Substitutions in a nanobody against a Rhodoferax Hpt domain

A phenylalanine flanked by isoleucine, leucine and methionine side chains marks the site discussed here, on an Hpt domain-containing protein from Rhodoferax. Beside this mostly helical, hydrophobic surface lies a polar stretch carrying several aspartates. All structures and binding effects below come from computation, with no experiment behind them.

Target sequence: MASQLSQTGPVILDIDLALSQIGDVDAMNDMIVMLEEALARDVPQVTTMLQSGDFAGANRLLHALKGFVPIFCHESFCDKVVYVEGLSKVAANPDLVAAYAGLRPHLETLLAEVSAYLAANGISA

Starting nanobody: QVQLVESGGGVVQPGRSLRLSCAASGSTFTIIQEGWYRQAPGKQRELVASIFGPKDRTNYADSVKGRFTISRDNSKNTMYLQMNSLKPEDTAVYYCYAFITDSPRPDLSGLKKYWGQGTQVTVSS

Folding the sequences together gives this model.
């Protein structure tokens, strides 16, 4: 019975939201290029920092994510980032490693969606 | 913490000019994109003009092209909207906004959207 209702588009990336906030398609696309670069660099780096005990570094990167994801992403995803960033405010928080391991696949999905959007629109860095 | 402070609104006769200013102040930051929205009574907020990136790429709503000019003075962290040939339909509260990083470089580090408090522009005879 139920038809497949549109899981073919982005699940985390919200282009309509981003455009409504930025107001200009070209500016939005330039910022989405910056988003791709930030995710590709920072998502694995948080894991590296946690593994090496650099909890202050992990907090800085999570704080940056918390700041920019509401521009591009649905509120429910943003809440997940806020939660993990909150845990990172306490050095060596015992819940942080597991919480970030749970968040990271979603960040990787976001990165894939961002890359797919840029490719579909013929945009390169 | 960054603050945006608007000035220059007022009441003018049709055909006259106003110049709005939006000054950004705070700790170390970089403005990625900034501009002006307006909201007339009973209408949705609309983008009026914006500037993106270090090359100051501008964008304008069709209703203001040729009459309004956006510019900025990066040495003062101040954006301007020169509004010429004002019409009664330009009557609105004008809001400056900016996407600002907490980095000295134009990246997404700590990127947030900031709004001014709004300034009233009234065009009536």
């Amino acid at each position: 019975m139920a038809s497949q209702l549109s899981q073919t588009g982005p699940v985390i990336l919200d282009i309509d939201l981003a455009l409504s906030q930025i107001g200009d398609v070209d500016a939005m696309n330039d910022m989405i290029v910056m988003l791709e670069e930030a995710l590709a660099r920072d998502v694995p780096q948080v894991t590296t920092m946690l593994q090496s005990g650099d909890f202050a570094g992990a907090n800085r990167l999570l704080h940056a994510l918390k700041g920019f994801v509401p521009i591009f992403c649905h509120e429910s995803f943003c809440d997940k980032v806020v939660y993990v960033e909150g845990l990172s405010k306490v050095a060596a928080n015992p819940d942080l490693v597991a919480a970030y391991a749970g968040l990271r696949p979603h960040l990787e999905t976001l990165l894939a969606e961002v890359s797919a959007y840029l490719a579909a629109n013929g945009i390169s860095a | 913490q960054v603050q945006l402070v608007e000035s220059g609104g007022g009441v003018v006769q049709p055909g006259r000019s106003l110049r709005l200013s939006c000054a950004a102040s705070g700790s170390t930051f970089t403005i990625i994109q900034e501009g002006w929205y307006r909201q007339a009574p009973g209408k949705q907020r609309e983008l009026v003009a914006s500037i993106f990136g270090p090359k100051d790429r501008t964008n304008y709503a069709d209703s203001v092209k040729g009459r309004f000019t956006i510019s900025r003075d990066n040495s003062k962290n101040t954006m301007y909207l020169q509004m010429n040939s004002l019409k009664p339909e330009d009557t609105a509260v004008y809001y400056c906004y900016a996407f600002i990083t907490d980095s000295p470089r134009p990246d997404l580090s700590g990127l947030k959207k900031y709004w001014g408090q709004g300034t009233q522009v009234t065009v009536s005879s």

Numbering is sequential along each chain, without an antibody scheme. Each round tests one substitution in the current lead, the best design so far, which at first is the starting nanobody.

Round 1 changes Gly110 to Leu in the binder's CDR3, and the variant shows a large predicted loss of affinity. The glycine only grazes target Ala64, and with leucine there is no reliable pose to inspect. The loop may need glycine's backbone freedom or may lack room for a side chain, but the contacts cannot settle that.

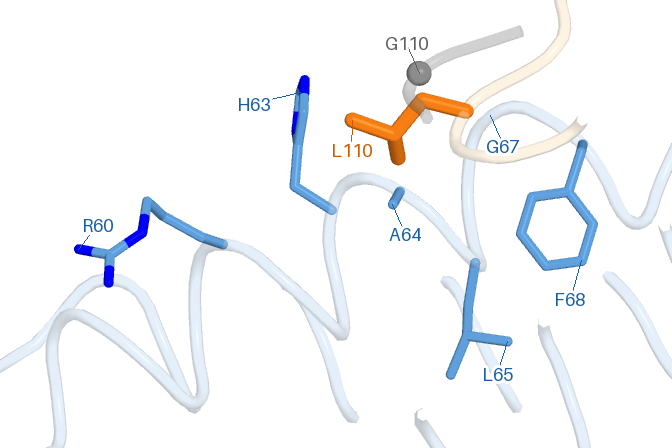
Gly110 to Leu, laid onto the earlier pose near target Ala64, Gly67 and Phe68, with the old side chain gray, the new one orange and target residues blue. Here and below, any dashes link polar atoms that lie close in one sampled model; the description keeps to bonds found in a majority of the models.

Round 2 tries Leu111 to Glu, next along CDR3, and the prediction is much weaker binding. The leucine rests against target Phe68 and Ile71, whereas the glutamate variant has no dependable pose. A carboxylate would give up water there and get only hydrocarbon in return, which is the likely problem.

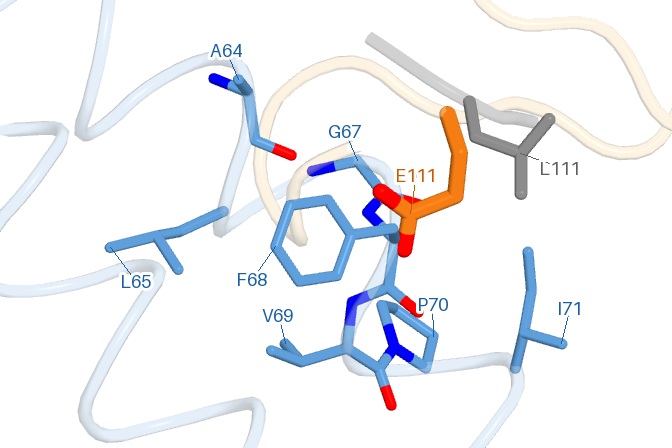
Leu111 to Glu, laid onto the earlier pose near target Gly67, Phe68 and Ile71.

Round 3, Leu111 to Ile, gives a better predicted binder. Both side chains lie against target Phe68 and Ile71, so the contacts alone do not explain the gain. Isoleucine branches closer to the backbone, which may fit this surface more snugly or steady the loop. Ile111 is carried forward in the current lead.

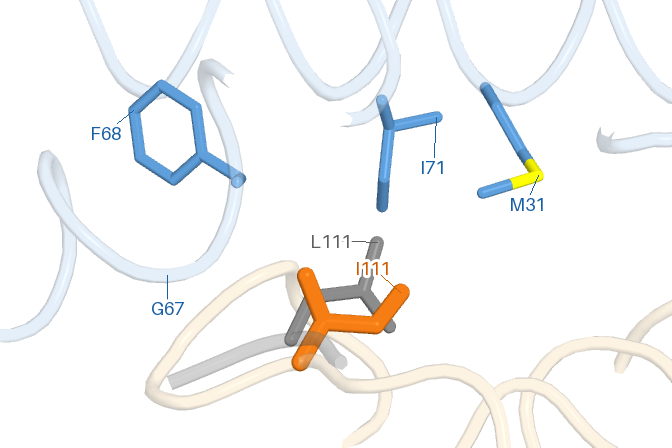
Leu111 to Ile, with target Met31, Gly67, Phe68 and Ile71.

In round 4, computed binding for Leu108 to Glu is far weaker. This CDR3 leucine nestles against target Met34, Leu35 and Phe68. The glutamate leaves that patch and only brushes target Arg41, Arg60 and Leu61, and the whole pose shifts. Binder Phe52 moves from target Met31 to Asp26, and binder Arg57 trades its salt bridge with Asp30 for one with Asp26. The new contacts apparently cannot replace a hydrophobic anchor.

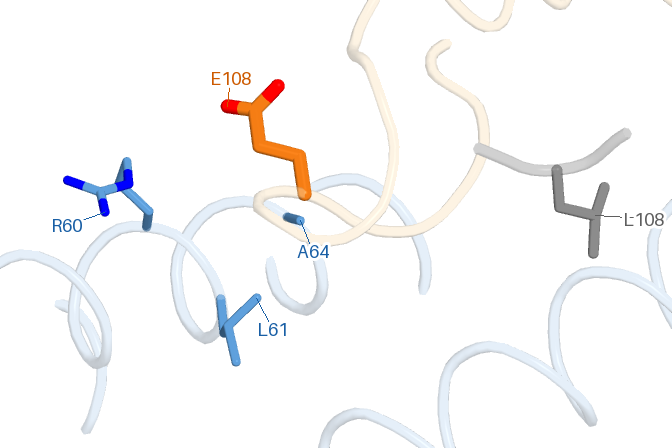
Leu108 to Glu, with the old binder laid onto the new pose, near target Arg60, Leu61 and Ala64.

Round 5 changes Phe52 to Asn in CDR2, and predicted affinity rises over the current lead. The ring lies across target Ala27, Asp30 and Met31. Asparagine keeps the Ala27 contact, gives up Met31 and hydrogen bonds to Asp30, while binder Arg57 loses its hydrogen bond to the backbone of target Asp26. A polar donor is plausibly a better neighbour for that carboxylate than a phenyl ring. Asn52 joins Ile111 in the current lead.

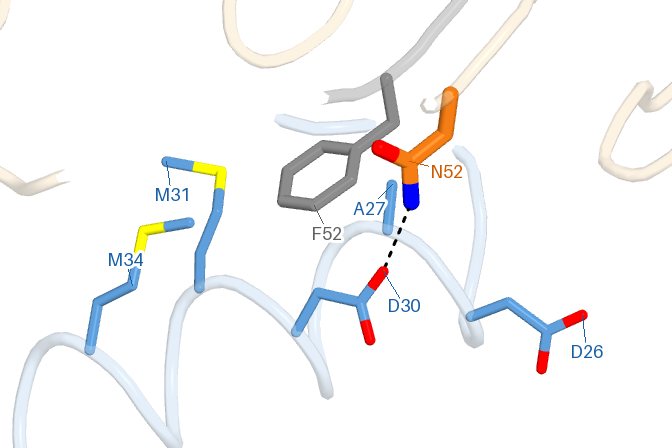
Phe52 to Asn, with target Ala27, Asp30 and Met31.

Round 6 tests Thr58 to Leu, also in CDR2, and predicted binding is about unchanged. Neither side chain makes a lasting contact with the target, so the extra hydrophobic surface seems to have nothing to cover. Thr58 stays.

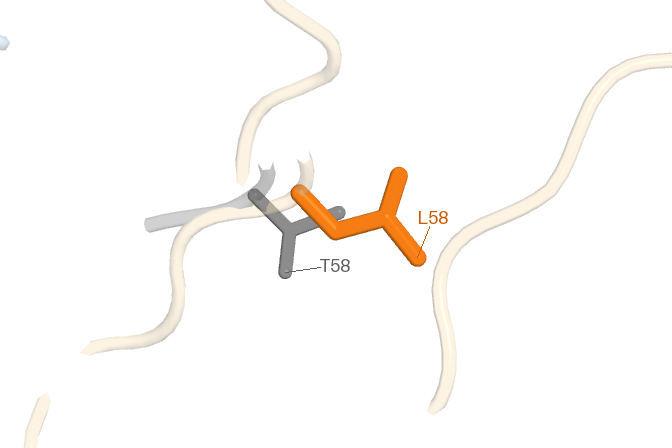
Thr58 to Leu, with no target residue close enough to be drawn.

Round 7, Ser50 to Asp in CDR2, yields a better predicted binder. The serine hardly reaches target Asp24, while the aspartate presses against it, putting two negative charges close together. That would normally be unfavourable. Closer packing may compensate, but the contacts do not really explain this result. The current lead now carries Asp50, Asn52 and Ile111.

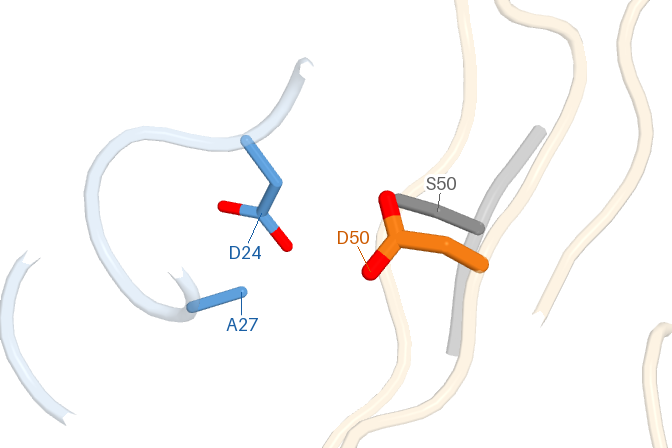
Ser50 to Asp, with target Asp24 and Ala27.

Round 8 changes Ile111 to Thr, and computed binding is weaker. Where isoleucine sits firmly on target Phe68 and Ile71, threonine only skims Gly67 and Phe68. Binder Asp107 gains a salt bridge to target Arg41 and binder Leu108 reaches Phe72, but binder Gln33 loses its hydrogen bond to the Ile22 backbone. Threonine branches as isoleucine does, so branching seems insufficient without the hydrophobic bulk.

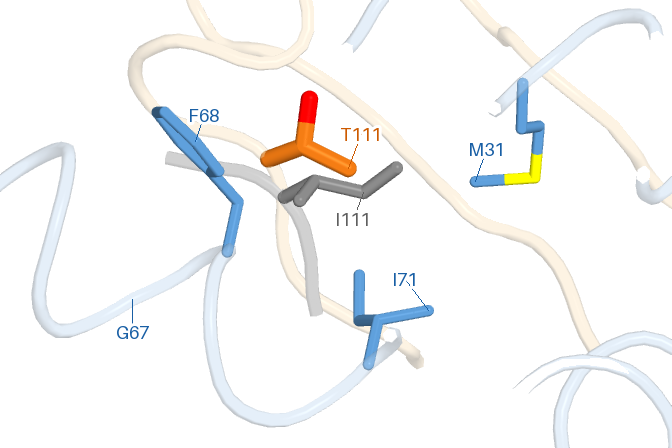
Ile111 to Thr, with target Gly67, Phe68 and Ile71.

In round 9, Tyr97 to Phe at the base of CDR3 leaves predicted affinity about level with the current lead. The tyrosine makes only glancing contact with target Ile22, and phenylalanine makes no consistent contact. The hydroxyl appears to contribute little, and Tyr97 stays.

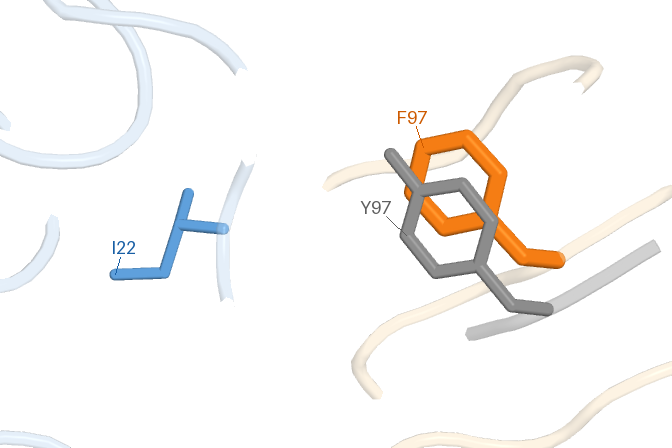
Tyr97 to Phe, with target Ile22.

Round 10 reverts Ile111 to Leu, and the prediction is weakened binding. In this background leucine holds target Ile71 but lets go of Phe68, whereas isoleucine covers both. That agrees with round 3 and suggests that shape matters here even between isomers.

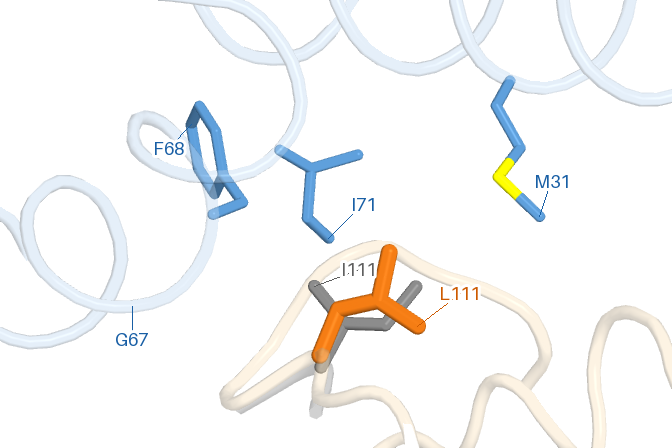
Ile111 to Leu, with target Phe68 and Ile71.

Round 11, Ile111 to Ser, makes a far worse predicted binder. Serine loses target Ile71 and scarcely meets Phe68, and binder Phe99 comes off target Gln21. Elsewhere, binder Tyr37 hydrogen bonds to the Gln21 backbone, binder Pro106 meets target Met34 and binder Asp107 pairs with target Arg41, without rescuing the design. Serine offers even less hydrocarbon than threonine, which probably accounts for the steeper drop.

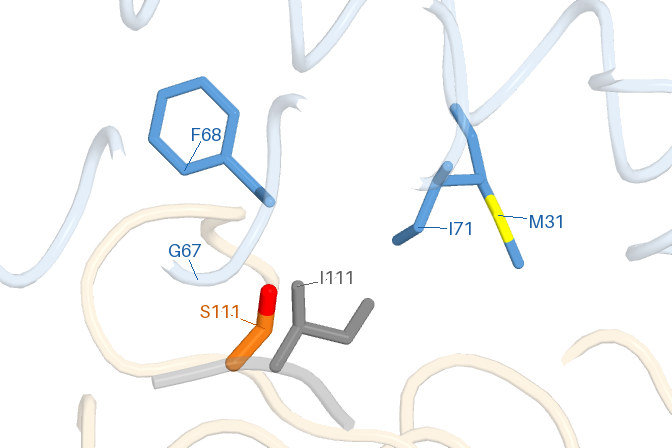
Ile111 to Ser, with target Gly67, Phe68 and Ile71.

For Asn59 to His in round 12, computed binding is essentially unaltered. Both side chains at this CDR2 position lean against target Asp24. The imidazole seems to fit without adding a useful interaction, so the current lead keeps Asn59.

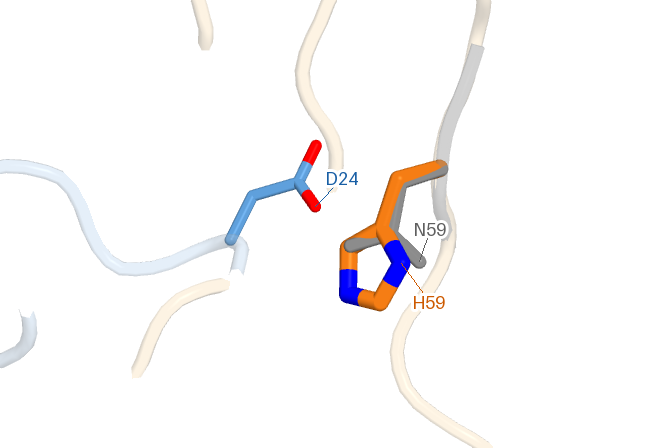
Asn59 to His, with target Asp24.

Round 13 changes Lys113 to Tyr in CDR3, and predicted affinity falls far below the current lead. The lysine hydrogen bonds to the backbone of target Gln21, while the tyrosine variant cannot be placed with confidence. A stiff ring may be unable to mimic that long, flexible donor, though without a pose this remains a guess.

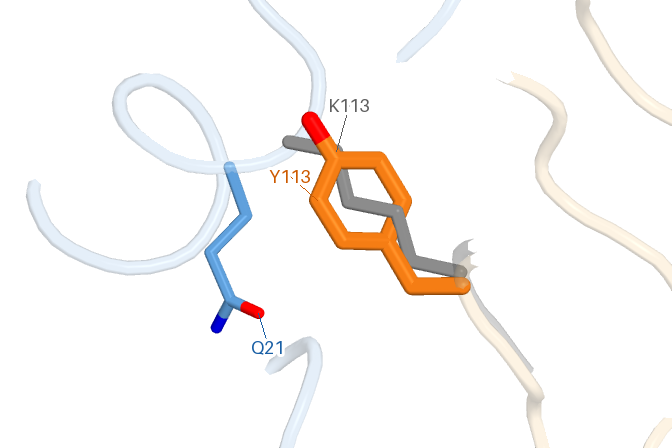
Lys113 to Tyr, laid onto the earlier pose near target Gln21.

Round 14 tries Leu108 to Ile, and the prediction is roughly unchanged binding. Isoleucine keeps leucine's contacts with target Met34, Leu35 and Phe68 and extends to Met31 and Phe72. Binder Asp107 gains a salt bridge with target Arg41, but binder Ile111 slips off Ile71. These gains and losses may cancel, so touching more residues need not mean a better design. Leu108 stays.

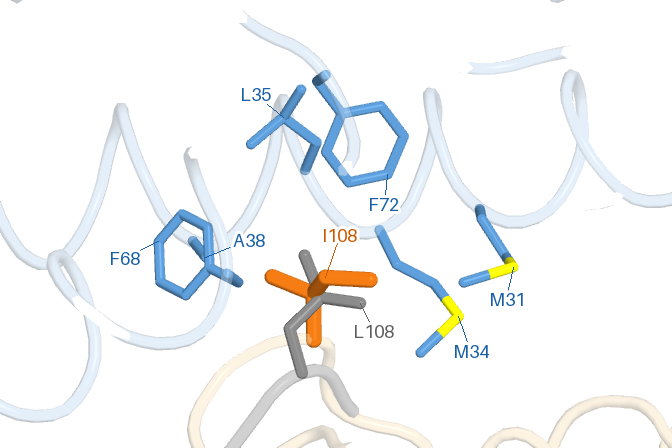
Leu108 to Ile, with target Met31, Met34, Leu35, Phe68 and Phe72.

Round 15, Asp50 to Gln, gives a worse predicted binder. Glutamine removes the like-charge pairing with target Asp24, but also the packing there, and hydrogen bonds to the backbone of target Ile22 instead. Binder Asn52 gains contact with target Ala27 as binder Gln33 loses it, and both Asn52's hydrogen bond and binder Lys55's packing with target Asp30 disappear. The longer side chain may be unsettling its neighbours.

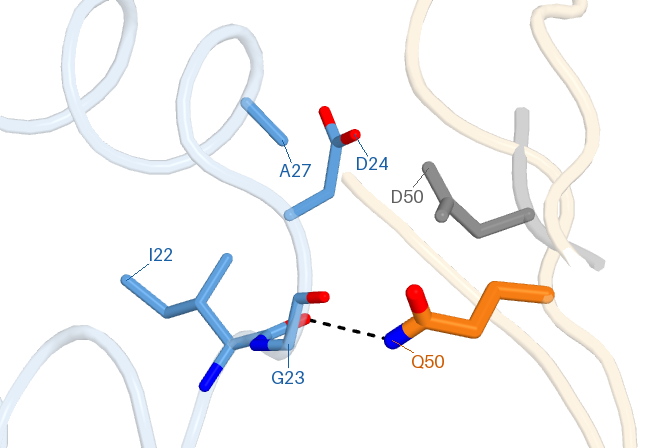
Asp50 to Gln, with target Ile22, Gly23, Asp24 and Ala27.

In round 16, computed binding for Asp50 to Glu is much weaker. Like aspartate, glutamate lies against target Asp24 with the charges close, but binder Gln33 loses its hydrogen bond to the backbone of target Ile22. Negative charge alone therefore seems not to be what helps. One reading is that aspartate fills a space that serine leaves open and the longer residues overfill, with repulsion adding to the cost for glutamate.

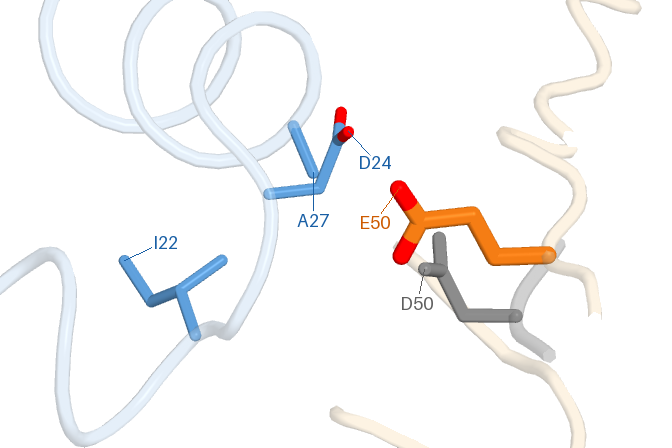
Asp50 to Glu, with target Ile22, Asp24 and Ala27.

Round 17 changes Leu108 to Tyr, and the variant shows a large predicted loss of affinity. Tyrosine abandons target Met34, Leu35 and Phe68, making only faint contact with Arg41, and the pose shifts. Binder Ile111 picks up target Met34 and binder Gln33 picks up Met31, while binder Asp50 leaves Asp24. A patch that accepts leucine or isoleucine probably cannot accommodate a large ring with a polar tip.

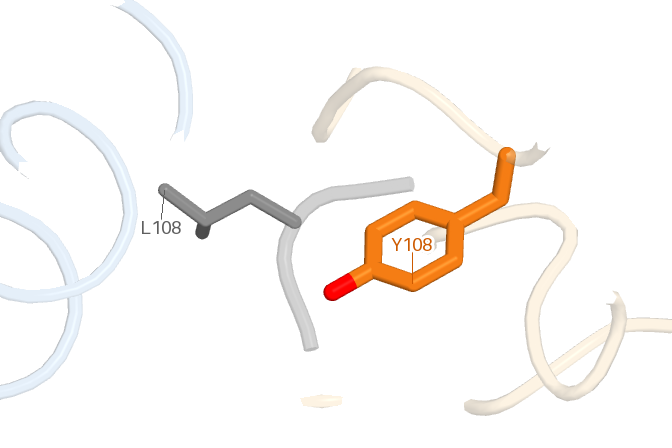
Leu108 to Tyr, with the old binder laid onto the new pose and no target residue close enough to be drawn.

The best design overall combines Ser50 to Asp, Phe52 to Asn and Leu111 to Ile. It is predicted to bind far better than the starting nanobody, and its modelled interface is confident.

Final nanobody: QVQLVESGGGVVQPGRSLRLSCAASGSTFTIIQEGWYRQAPGKQRELVADINGPKDRTNYADSVKGRFTISRDNSKNTMYLQMNSLKPEDTAVYYCYAFITDSPRPDLSGIKKYWGQGTQVTVSS

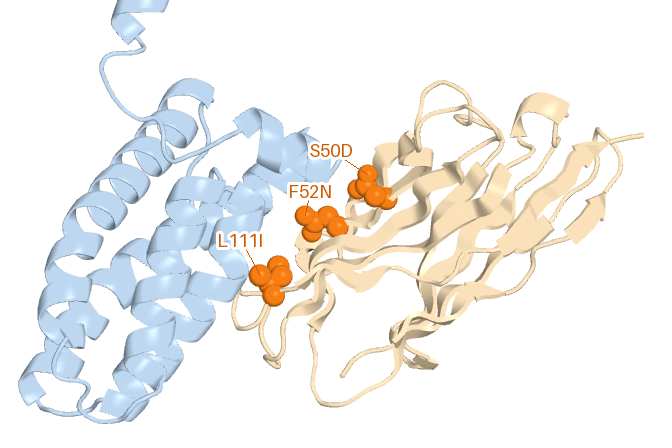
The whole final complex, with the target pale blue, the binder pale orange and the side chains that differ from the start as orange spheres.

Against this target, the predictions favor medium-sized aliphatic side chains around Phe68. Binder position 108 takes leucine or isoleucine against target Met34, Leu35 and Phe68, and position 111 does best with isoleucine against Phe68 and Ile71. Binder Phe99 and Ile32 extend that packing over target Met31, although neither is varied here.

On the polar side, the predictions favor asparagine at binder position 52, hydrogen bonding to target Asp30, with binder Lys55 and Arg57 forming salt bridges to the same residue. Binder Gln33 and Lys113 hold the target backbone at Ile22 and Gln21. Position 50 prefers aspartate despite neighbouring target Asp24, a result too poorly explained to generalise. Positions 58, 59 and 97 are indifferent to the substitutions tried.

What the predictions disfavor is glutamate at binder position 108 or 111, small polar residues at 111, tyrosine at 108 or 113, leucine in place of Gly110, and the longer glutamine or glutamate at 50.